The target is the Veg protein from Bacillota: MKPKTSIDSIRMKLDSHLGKRIKVRANEGRKRISVKEGILENTYPSIFVIRLDDESGRAVTWSYIDVLTDSVQIQFLEEAQEVSADS

The starting binder is a nanobody (VHH), numbered sequentially along its chain: EVQLVESGGGLVQPGGSLTLSCAASGFTVSDYDMAWYRQAPGKKRELVAYIDYGGGTEYMDSVKGRFTISRDNAKNSVYLQMNSLRAEDTAVYYCAKLVLIESPTTLRIENYWGQGTLVTVSS

Computed backbone of the complex, before any changes:
């Protein structure tokens, strides 16, 4: 059985949280921390989109490569989507 | 005792080419996802190229088509071929071993770094 790559693991974890609240925390250097929090609106093969909680209703796009750094952490604020029990 | 030793950096003219090497010890490179990062003065360290343990590759947009990451499992080494170099490619380049840390609530990367090799692109 083939283990998952880092990008595959990130993609699969995000896929299971579609429509759920997530937070992306990034250390921008010089003690600056950037936090983007909102609803995971879409996942695509190479990017994902968060609809921010703020008044603007803006969306922020991230590539999976953008999160391949030890300065970025993704936090999942809700449980993953369950596999359908009806199928 | 994980060690990553980068080499191959130097001064090069715009449009030139360099090949960076990363010799790994203390682990087998083919068991891990590996990457090259770079850090220019005053900038945050950024991912340049990524190679998964199965040989799949990804690149940042600005280097796509110019840089190629590769691996030689027999030599336990990772390479970055850099072509059509530009002044903005000037940076210290780091080889990294990637370890994904995952829990029900958290996803992050833990990097293990080499000491870096300097690439200067100037006329």
């Amino acid at each position: 059985m083939k283990p998952k790559t880092s990008i595959d693991s990130i993609r699969m974890k995000l896929d299971s949280h579609l429509g759920k609240r997530i937070k992306v925390r990034a250390n921008e250097g010089r003690k600056r921390i950037s936090v983007k929090e909102g609803i995971l609106e879409n996942t695509y093969p190479s990017i994902f989109v968060i609809r921010l909680d703020d008044e603007s209703g803006r969306a922020v796009t991230w590539s999976y490569i953008d999160v391949l750094t030890d300065s970025v952490q993704i936090q999942f604020l809700e449980e993953a989507q369950e596999v359908s029990a009806d199928s | 005792e994980v060690q990553l030793v980068e080499s191959g950096g130097g001064l090069v003219q715009p449009g030139g080419s360099l090949t960076l090497s990363c010799a790994a010890s203390g682990f087998t490179v083919s068991d891990y996802d590996m990457a090259w990062y770079r850090q220019a003065p005053g900038k945050k360290r950024e991912l340049v190229a990524y190679i998964d343990y199965g040989g799949g590759t990804e690149y940042m947009d600005s280097v796509k088509g110019r840089f190629t990451i590769s691996r030689d499992n027999a030599k336990n080494s990772v390479y970055l071929q850099m072509n059509s170099l530009r002044a903005e490619d000037t940076a210290v380049y780091y080889c990294a071993k990637l370890v994904l840390i995952e829990s029900p609530t958290t996803l992050r990367i833990e990097n293990y770094w080499g000491q870096g090799t300097l690439v200067t692109v100037s006329s």

All structures here are computed models of the complex, and all binding outcomes are predicted from them rather than measured.

## Candidate 1: I109W

Binder I109, in CDR3, rests against target L68. Replacing it with tryptophan leaves predicted affinity about the same. The indole reaches target S6, I10, L68, T69 and D70 and hydrogen-bonds to the V67 backbone, while binder Y50 loses its bond to the target I7 backbone. Gains and losses may cancel, and the starting sequence remains the working design.

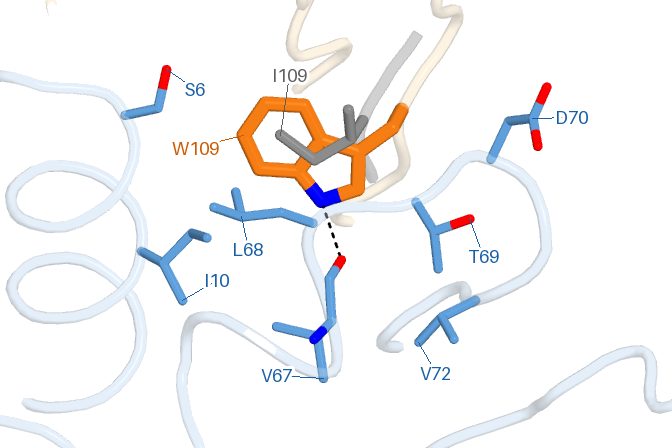
I109W near target I10, V67 and L68, with the old side chain gray, the new one orange and target residues blue. Each close-up shows one of several predicted models, with close polar atoms joined by dashes; some don't hold up in repeat predictions, and the text doesn't count them.

## Candidate 2: L107G and R108H

Binder L107 sits among target I10, K13, I74 and F76 and pairs its backbone with I74, while binder R108 touches target Q73. Predicted affinity is far lower, and the pair is dropped. The model cannot place this binder reliably. Glycine probably empties a hydrophobic site and loosens the loop, although neither substitution is isolated.

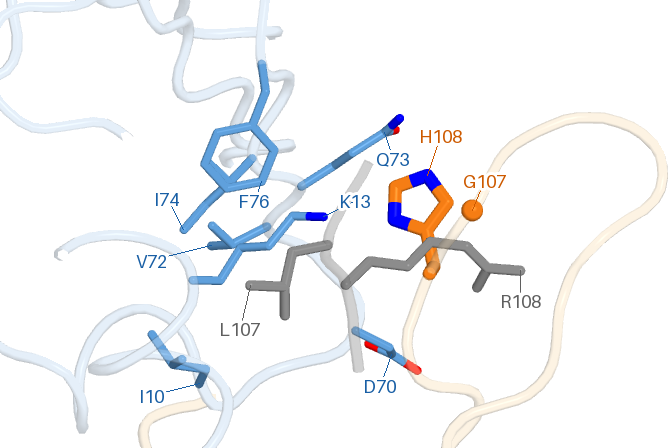
L107G and R108H, laid onto the earlier design's pose, near target I10, Q73, I74 and F76.

## Candidate 3: R108N

Binder R108, lying against target Q73, becomes a shorter, neutral asparagine. The computed outcome is essentially unchanged, so arginine stays. N108 still meets target Q73, suggesting that this contact needs no positive charge. Binder Y50 loses its hydrogen bond to the target I7 backbone.

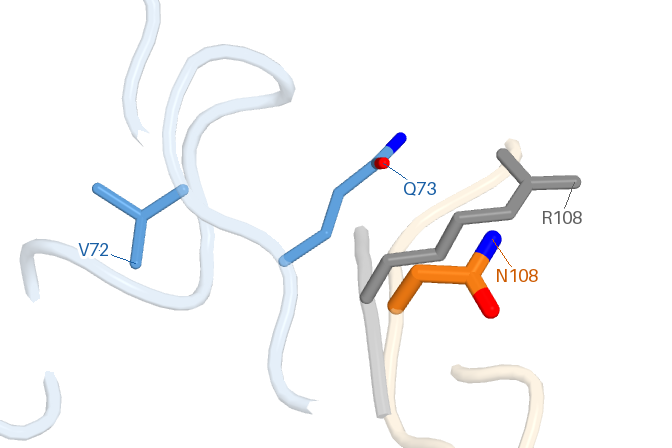
R108N beside target V72 and Q73.

## Candidate 4: T106I

Binder T106, in CDR3, also contacts target Q73. Isoleucine here is predicted to stabilize the complex and enters the working design. I106 touches the same residue, so the contacts do not explain the gain. A more hydrophobic, still β-branched side chain may suit this stretch alongside the target strand.

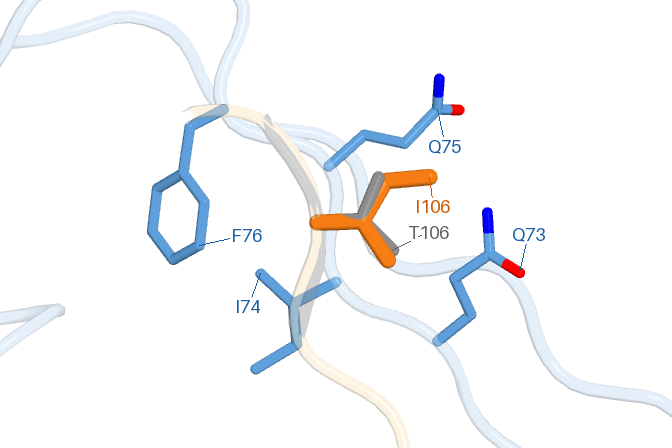
T106I alongside target Q73, I74, Q75 and F76.

## Candidate 5: Y50W and I109R

Binder Y50, in CDR2, touches target I7 and L68, and binder I109 now touches target L68 and T69. The candidate underperforms badly in silico and is set aside. No dependable binding geometry emerges. Extra bulk or a buried charge near hydrophobic target L68 could be responsible.

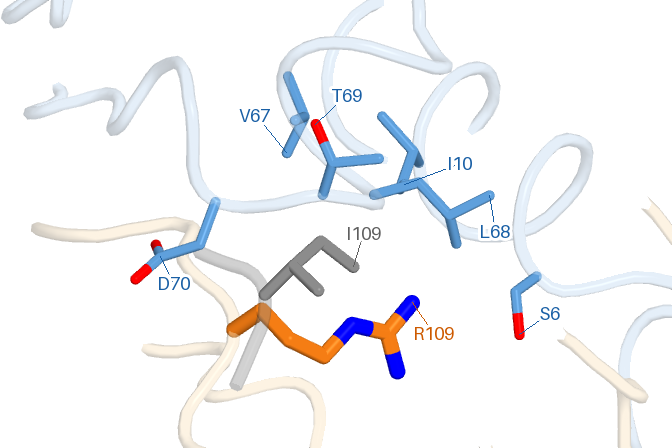
I109R near target V67, L68, T69 and D70.

## Candidate 6: I109T

Threonine puts a hydroxyl where binder I109 meets target L68 and T69. Predicted affinity holds level, and the substitution is not adopted. T109 keeps the target L68 contact and hydrogen-bonds to the V67 and L68 backbones. Binder L47, L98 and L100 gain contacts, but binder D33 and Y37 lose bonds to the target backbone, which suggests an even trade.

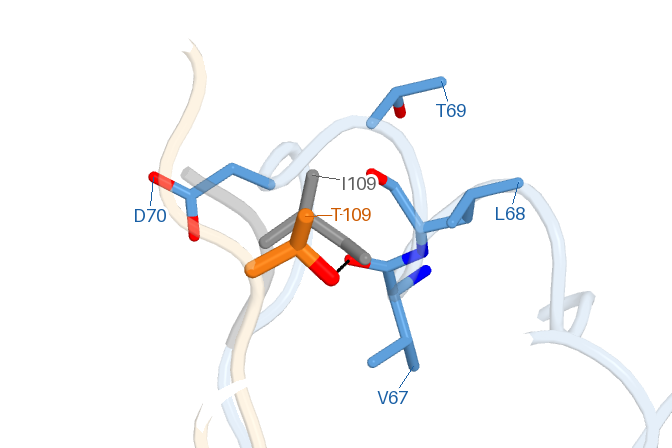
I109T beside target V67, L68 and T69.

## Candidate 7: L100Y

Binder L100, in CDR3, leans on I10 in a target helix. Tyrosine is computed to be strongly unfavorable, so leucine stays. Y100 touches target S9 and I10 and hydrogen-bonds to the S9 backbone. These added contacts do not account for the loss, though a large, rigid ring may fit poorly against the helix.

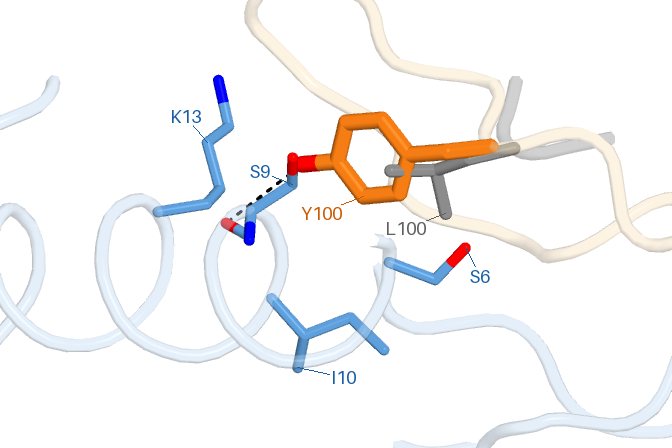
L100Y near target S6, S9, I10 and K13.

## Candidate 8: N111H

Binder N111, in CDR3, only grazes target T69 and D70. With histidine, predicted affinity is much lower, and the working design is unchanged. H111 settles against target T69, but binder L47 loses target I65 and L68, and binder D33 loses target T5. The cost may come from this wider shift more than from the histidine's own contact.

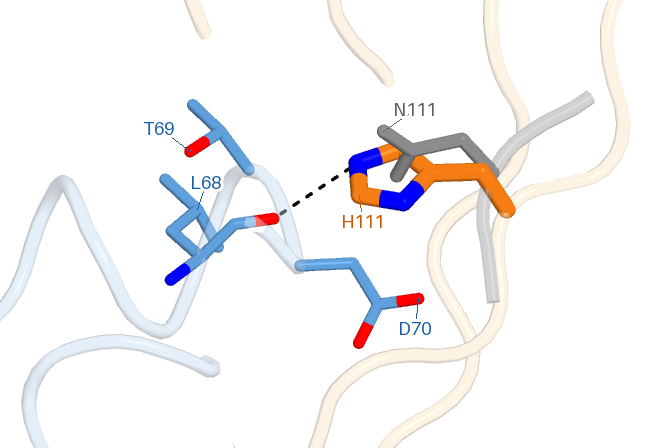
N111H beside target L68, T69 and D70.

## Candidate 9: T105I, I109T and N111H

Binder T105 pairs its backbone with target F76, binder I109 touches target L68 and T69, and binder N111 skims target T69 and D70. The combination outperforms the working design in silico, and all three substitutions carry forward.

I105 keeps the backbone pairing, and H111 contacts target T69. T109 hydrogen-bonds to the target V67 and L68 backbones and, through its own backbone, to D70. Binder L107 also reaches target L14. Since I109T alone is neutral and N111H alone strongly unfavorable, their effects may depend on context. T105I is not tested separately, so no single substitution earns the credit.

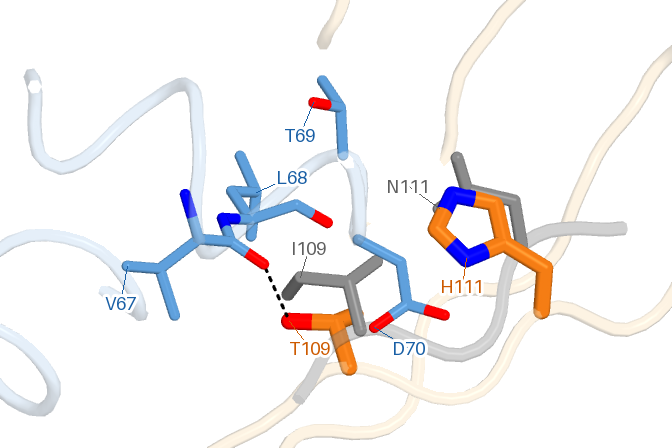
I109T and N111H near target V67, L68, T69 and D70.

## Candidate 10: E58I and E110K

Neither binder E58 in CDR2 nor E110 in CDR3 holds a consistent target contact in the working design. Predicted affinity is higher with both replaced, and both substitutions are kept. I58 rests against target I65, while K110 finds no regular partner. The hydrophobic contact is a plausible cause, but the shift toward positive charge could also contribute.

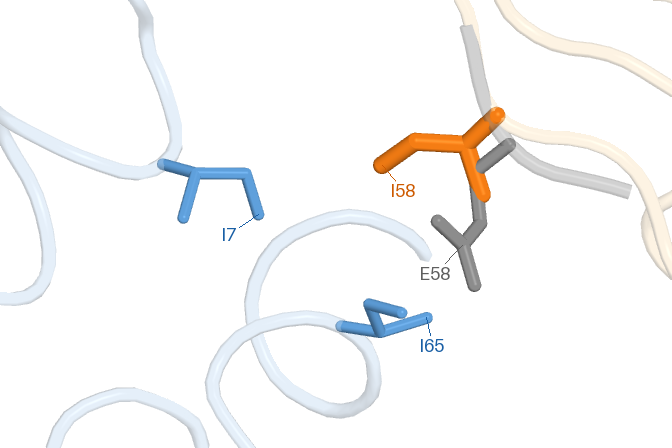
E58I near target I7 and I65.

## Candidate 11: I106P and L107F

Binder I106 brushes target I74 and F76, while binder L107 nestles among target I10, K13, L14, V67, I74 and F76. The pair is predicted to destabilize the complex severely and is discarded. P106 touches target Q73, and F107 retains leucine's partners except target L14. Backbone hydrogen bonds from binder S103, I105 and T109 disappear, suggesting that proline's constraint, the larger ring or both distort the loop.

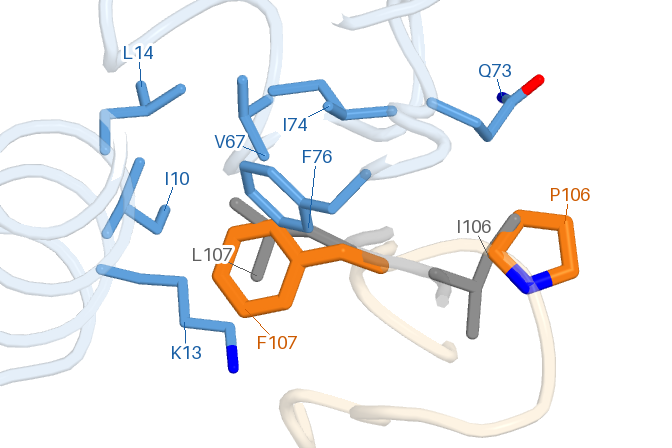
I106P and L107F among target I10, L14, Q73, I74 and F76.

## Candidate 12: P104M and L107Y

Binder P104 lightly touches target K13, H17 and F76, and binder L107 fills the pocket between target helix and strand. This candidate has lower predicted affinity and is not kept. M104 makes no lasting contact, and Y107 misses target L14. Binder E102 gains a salt bridge to target K13, but the backbone bonds lost in candidate 11 vanish again. An aromatic ring at 107 may be the shared cause, although neither candidate isolates it.

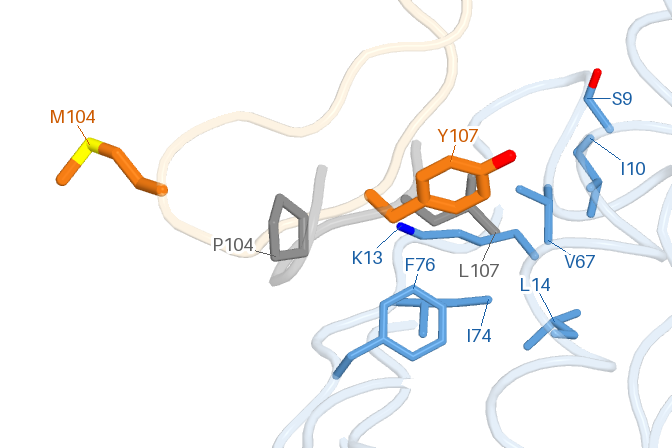
P104M and L107Y near target I10, K13, L14 and F76.

## Candidate 13: L98Y

Binder L98, early in CDR3, lies against target L68. Tyrosine underperforms by a wide margin in silico, and leucine is retained. Y98 still touches target L68, and binder D33 and Y50 gain contacts, but binder T109 loses its backbone bond to target D70. The ring may crowd this patch, though the contacts hardly explain so large a drop.

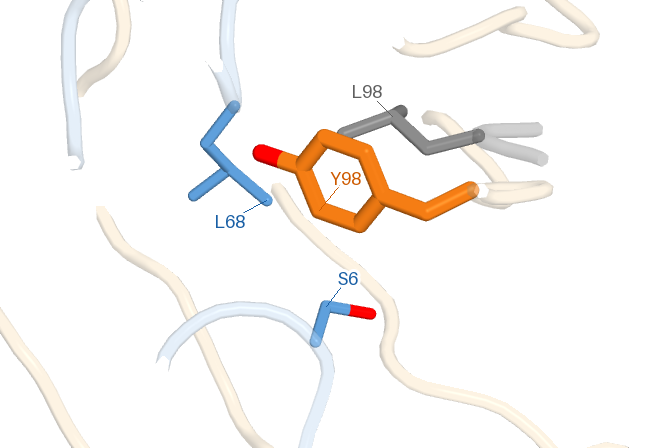
L98Y near target S6 and L68.

## Candidate 14: Y50T, L100V and S103R

Binder Y50 contacts target L68, binder L100 contacts target I10, and the backbone of binder S103 bonds to target K13. Together the substitutions are computed to be unfavorable, and none is adopted. T50 scarcely reaches target L68, V100 touches target S6, S9 and I10, and R103 preserves the backbone bond. Reduced cover over target L68 is one possible cause.

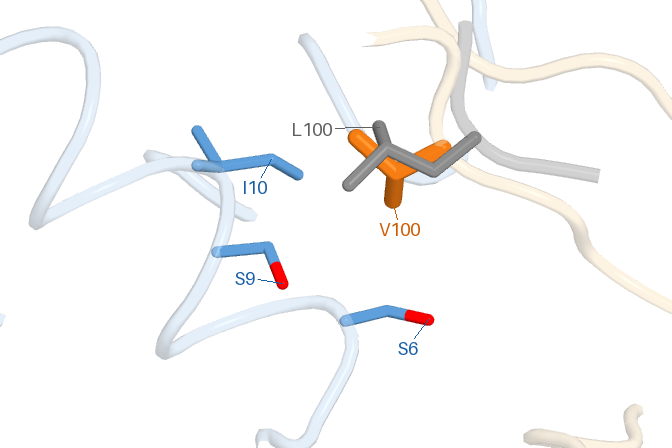
L100V beside target S6, S9 and I10.

## Candidate 15: T109D

Binder T109 hydrogen-bonds with target V67, L68 and D70. Predicted affinity is far lower with aspartate, so threonine stays. The resulting complex is too uncertain to assign contacts. A carboxylate cannot donate hydrogen bonds as a hydroxyl does, and is probably repelled by nearby backbone carbonyls and target D70.

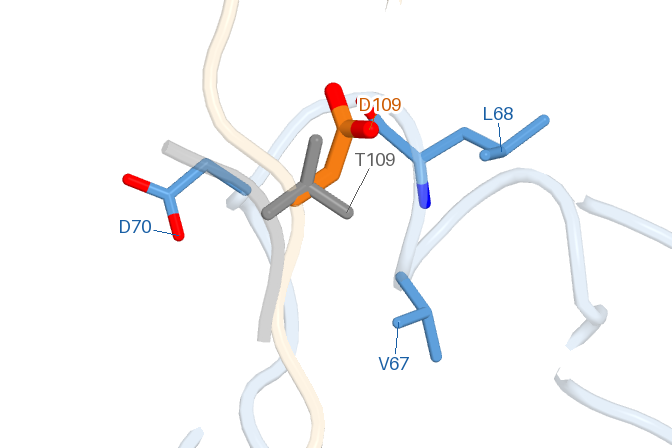
T109D near target V67, L68 and D70.

## Candidate 16: Y53L, L100I and E102Y

Binder Y53, in CDR2, touches target P3 and bonds to the K4 backbone. Binder L100 meets target I10, and binder E102 grazes target S9 and K13. The candidate roughly matches the working design in silico and does not replace it. L53 loses its hold on the target, while I100 contacts target I10 and L68, and Y102 covers target S9, I10 and K13. Added helix packing may offset losses near the target's N-terminus.

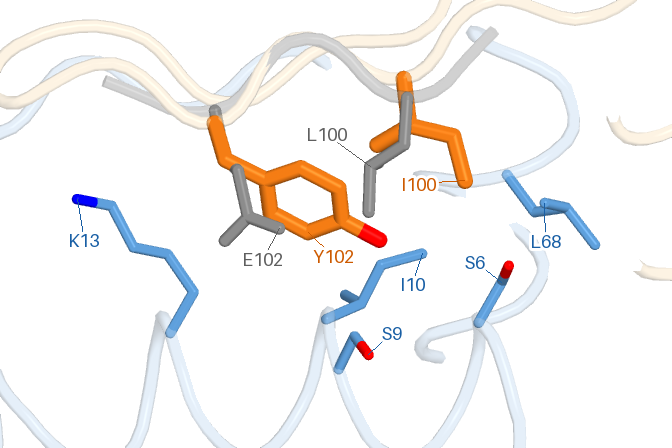
L100I and E102Y near target S9, I10, K13 and L68.

## Candidate 17: I106F and T109F

Binder I106 has glancing contact with target I74 and F76, and binder T109 bonds to target V67, L68 and D70. The phenylalanines are predicted to destabilize the complex and are dropped. F106 remains peripheral. F109 touches target S6, I10, V67 and L68 without threonine's hydrogen bonds, and binder L100 loses target I10. Since tryptophan at 109 is tolerated in candidate 1, these losses seem a likelier cause than size alone.

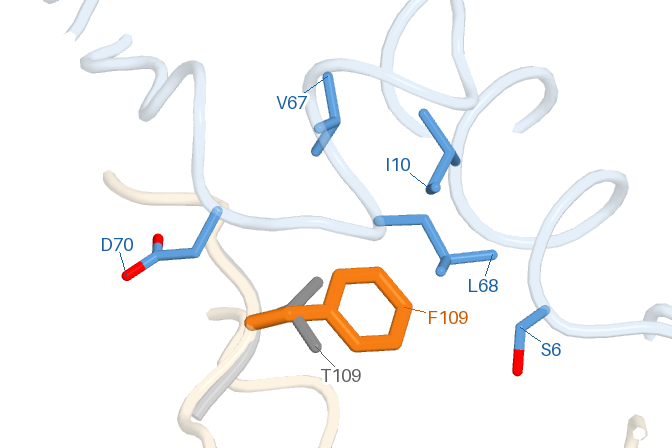
T109F among target S6, I10, V67 and L68.

## The resulting design

The best design is candidate 10, which carries E58I, T105I, T106I, I109T, E110K and N111H: EVQLVESGGGLVQPGGSLTLSCAASGFTVSDYDMAWYRQAPGKKRELVAYIDYGGGTIYMDSVKGRFTISRDNAKNSVYLQMNSLRAEDTAVYYCAKLVLIESPIILRTKHYWGQGTLVTVSS

Its predicted affinity is far higher than that of the starting nanobody, and its interface is modelled with confidence.

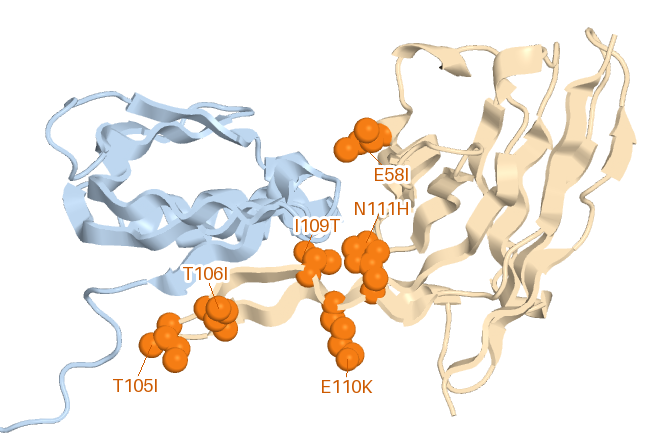
The whole final complex, with the target pale blue, the binder pale orange and side chains that differ from the start as orange spheres.

## What the predictions favor

CDR3 carries most of the modelled interface. The predictions favor leucine at binder 107, in the pocket lined by target I10, L14, V67, I74 and F76, with the backbones of binder 105 and 107 paired to the target strand. Between them, isoleucine is preferred to threonine at 106.

Around target L68, the favored design uses binder Y50, L98 and an uncharged residue at 109, where threonine can bond to the target backbone. Binder L100 covers target I10, and binder I58 meets target I65. Support for binder I58, I105, T109, K110 and H111 comes only from combinations.

The predictions argue against tyrosine at binder 98 or 100, aspartate at 109, and N111H on its own. Combined substitutions also cast doubt on glycine or aromatics at 107, proline at 106, arginine at 109 and replacements for Y50. Overall, they favor moderately sized hydrophobic side chains that preserve CDR3's backbone hydrogen bonds over larger ones that merely touch more of the target.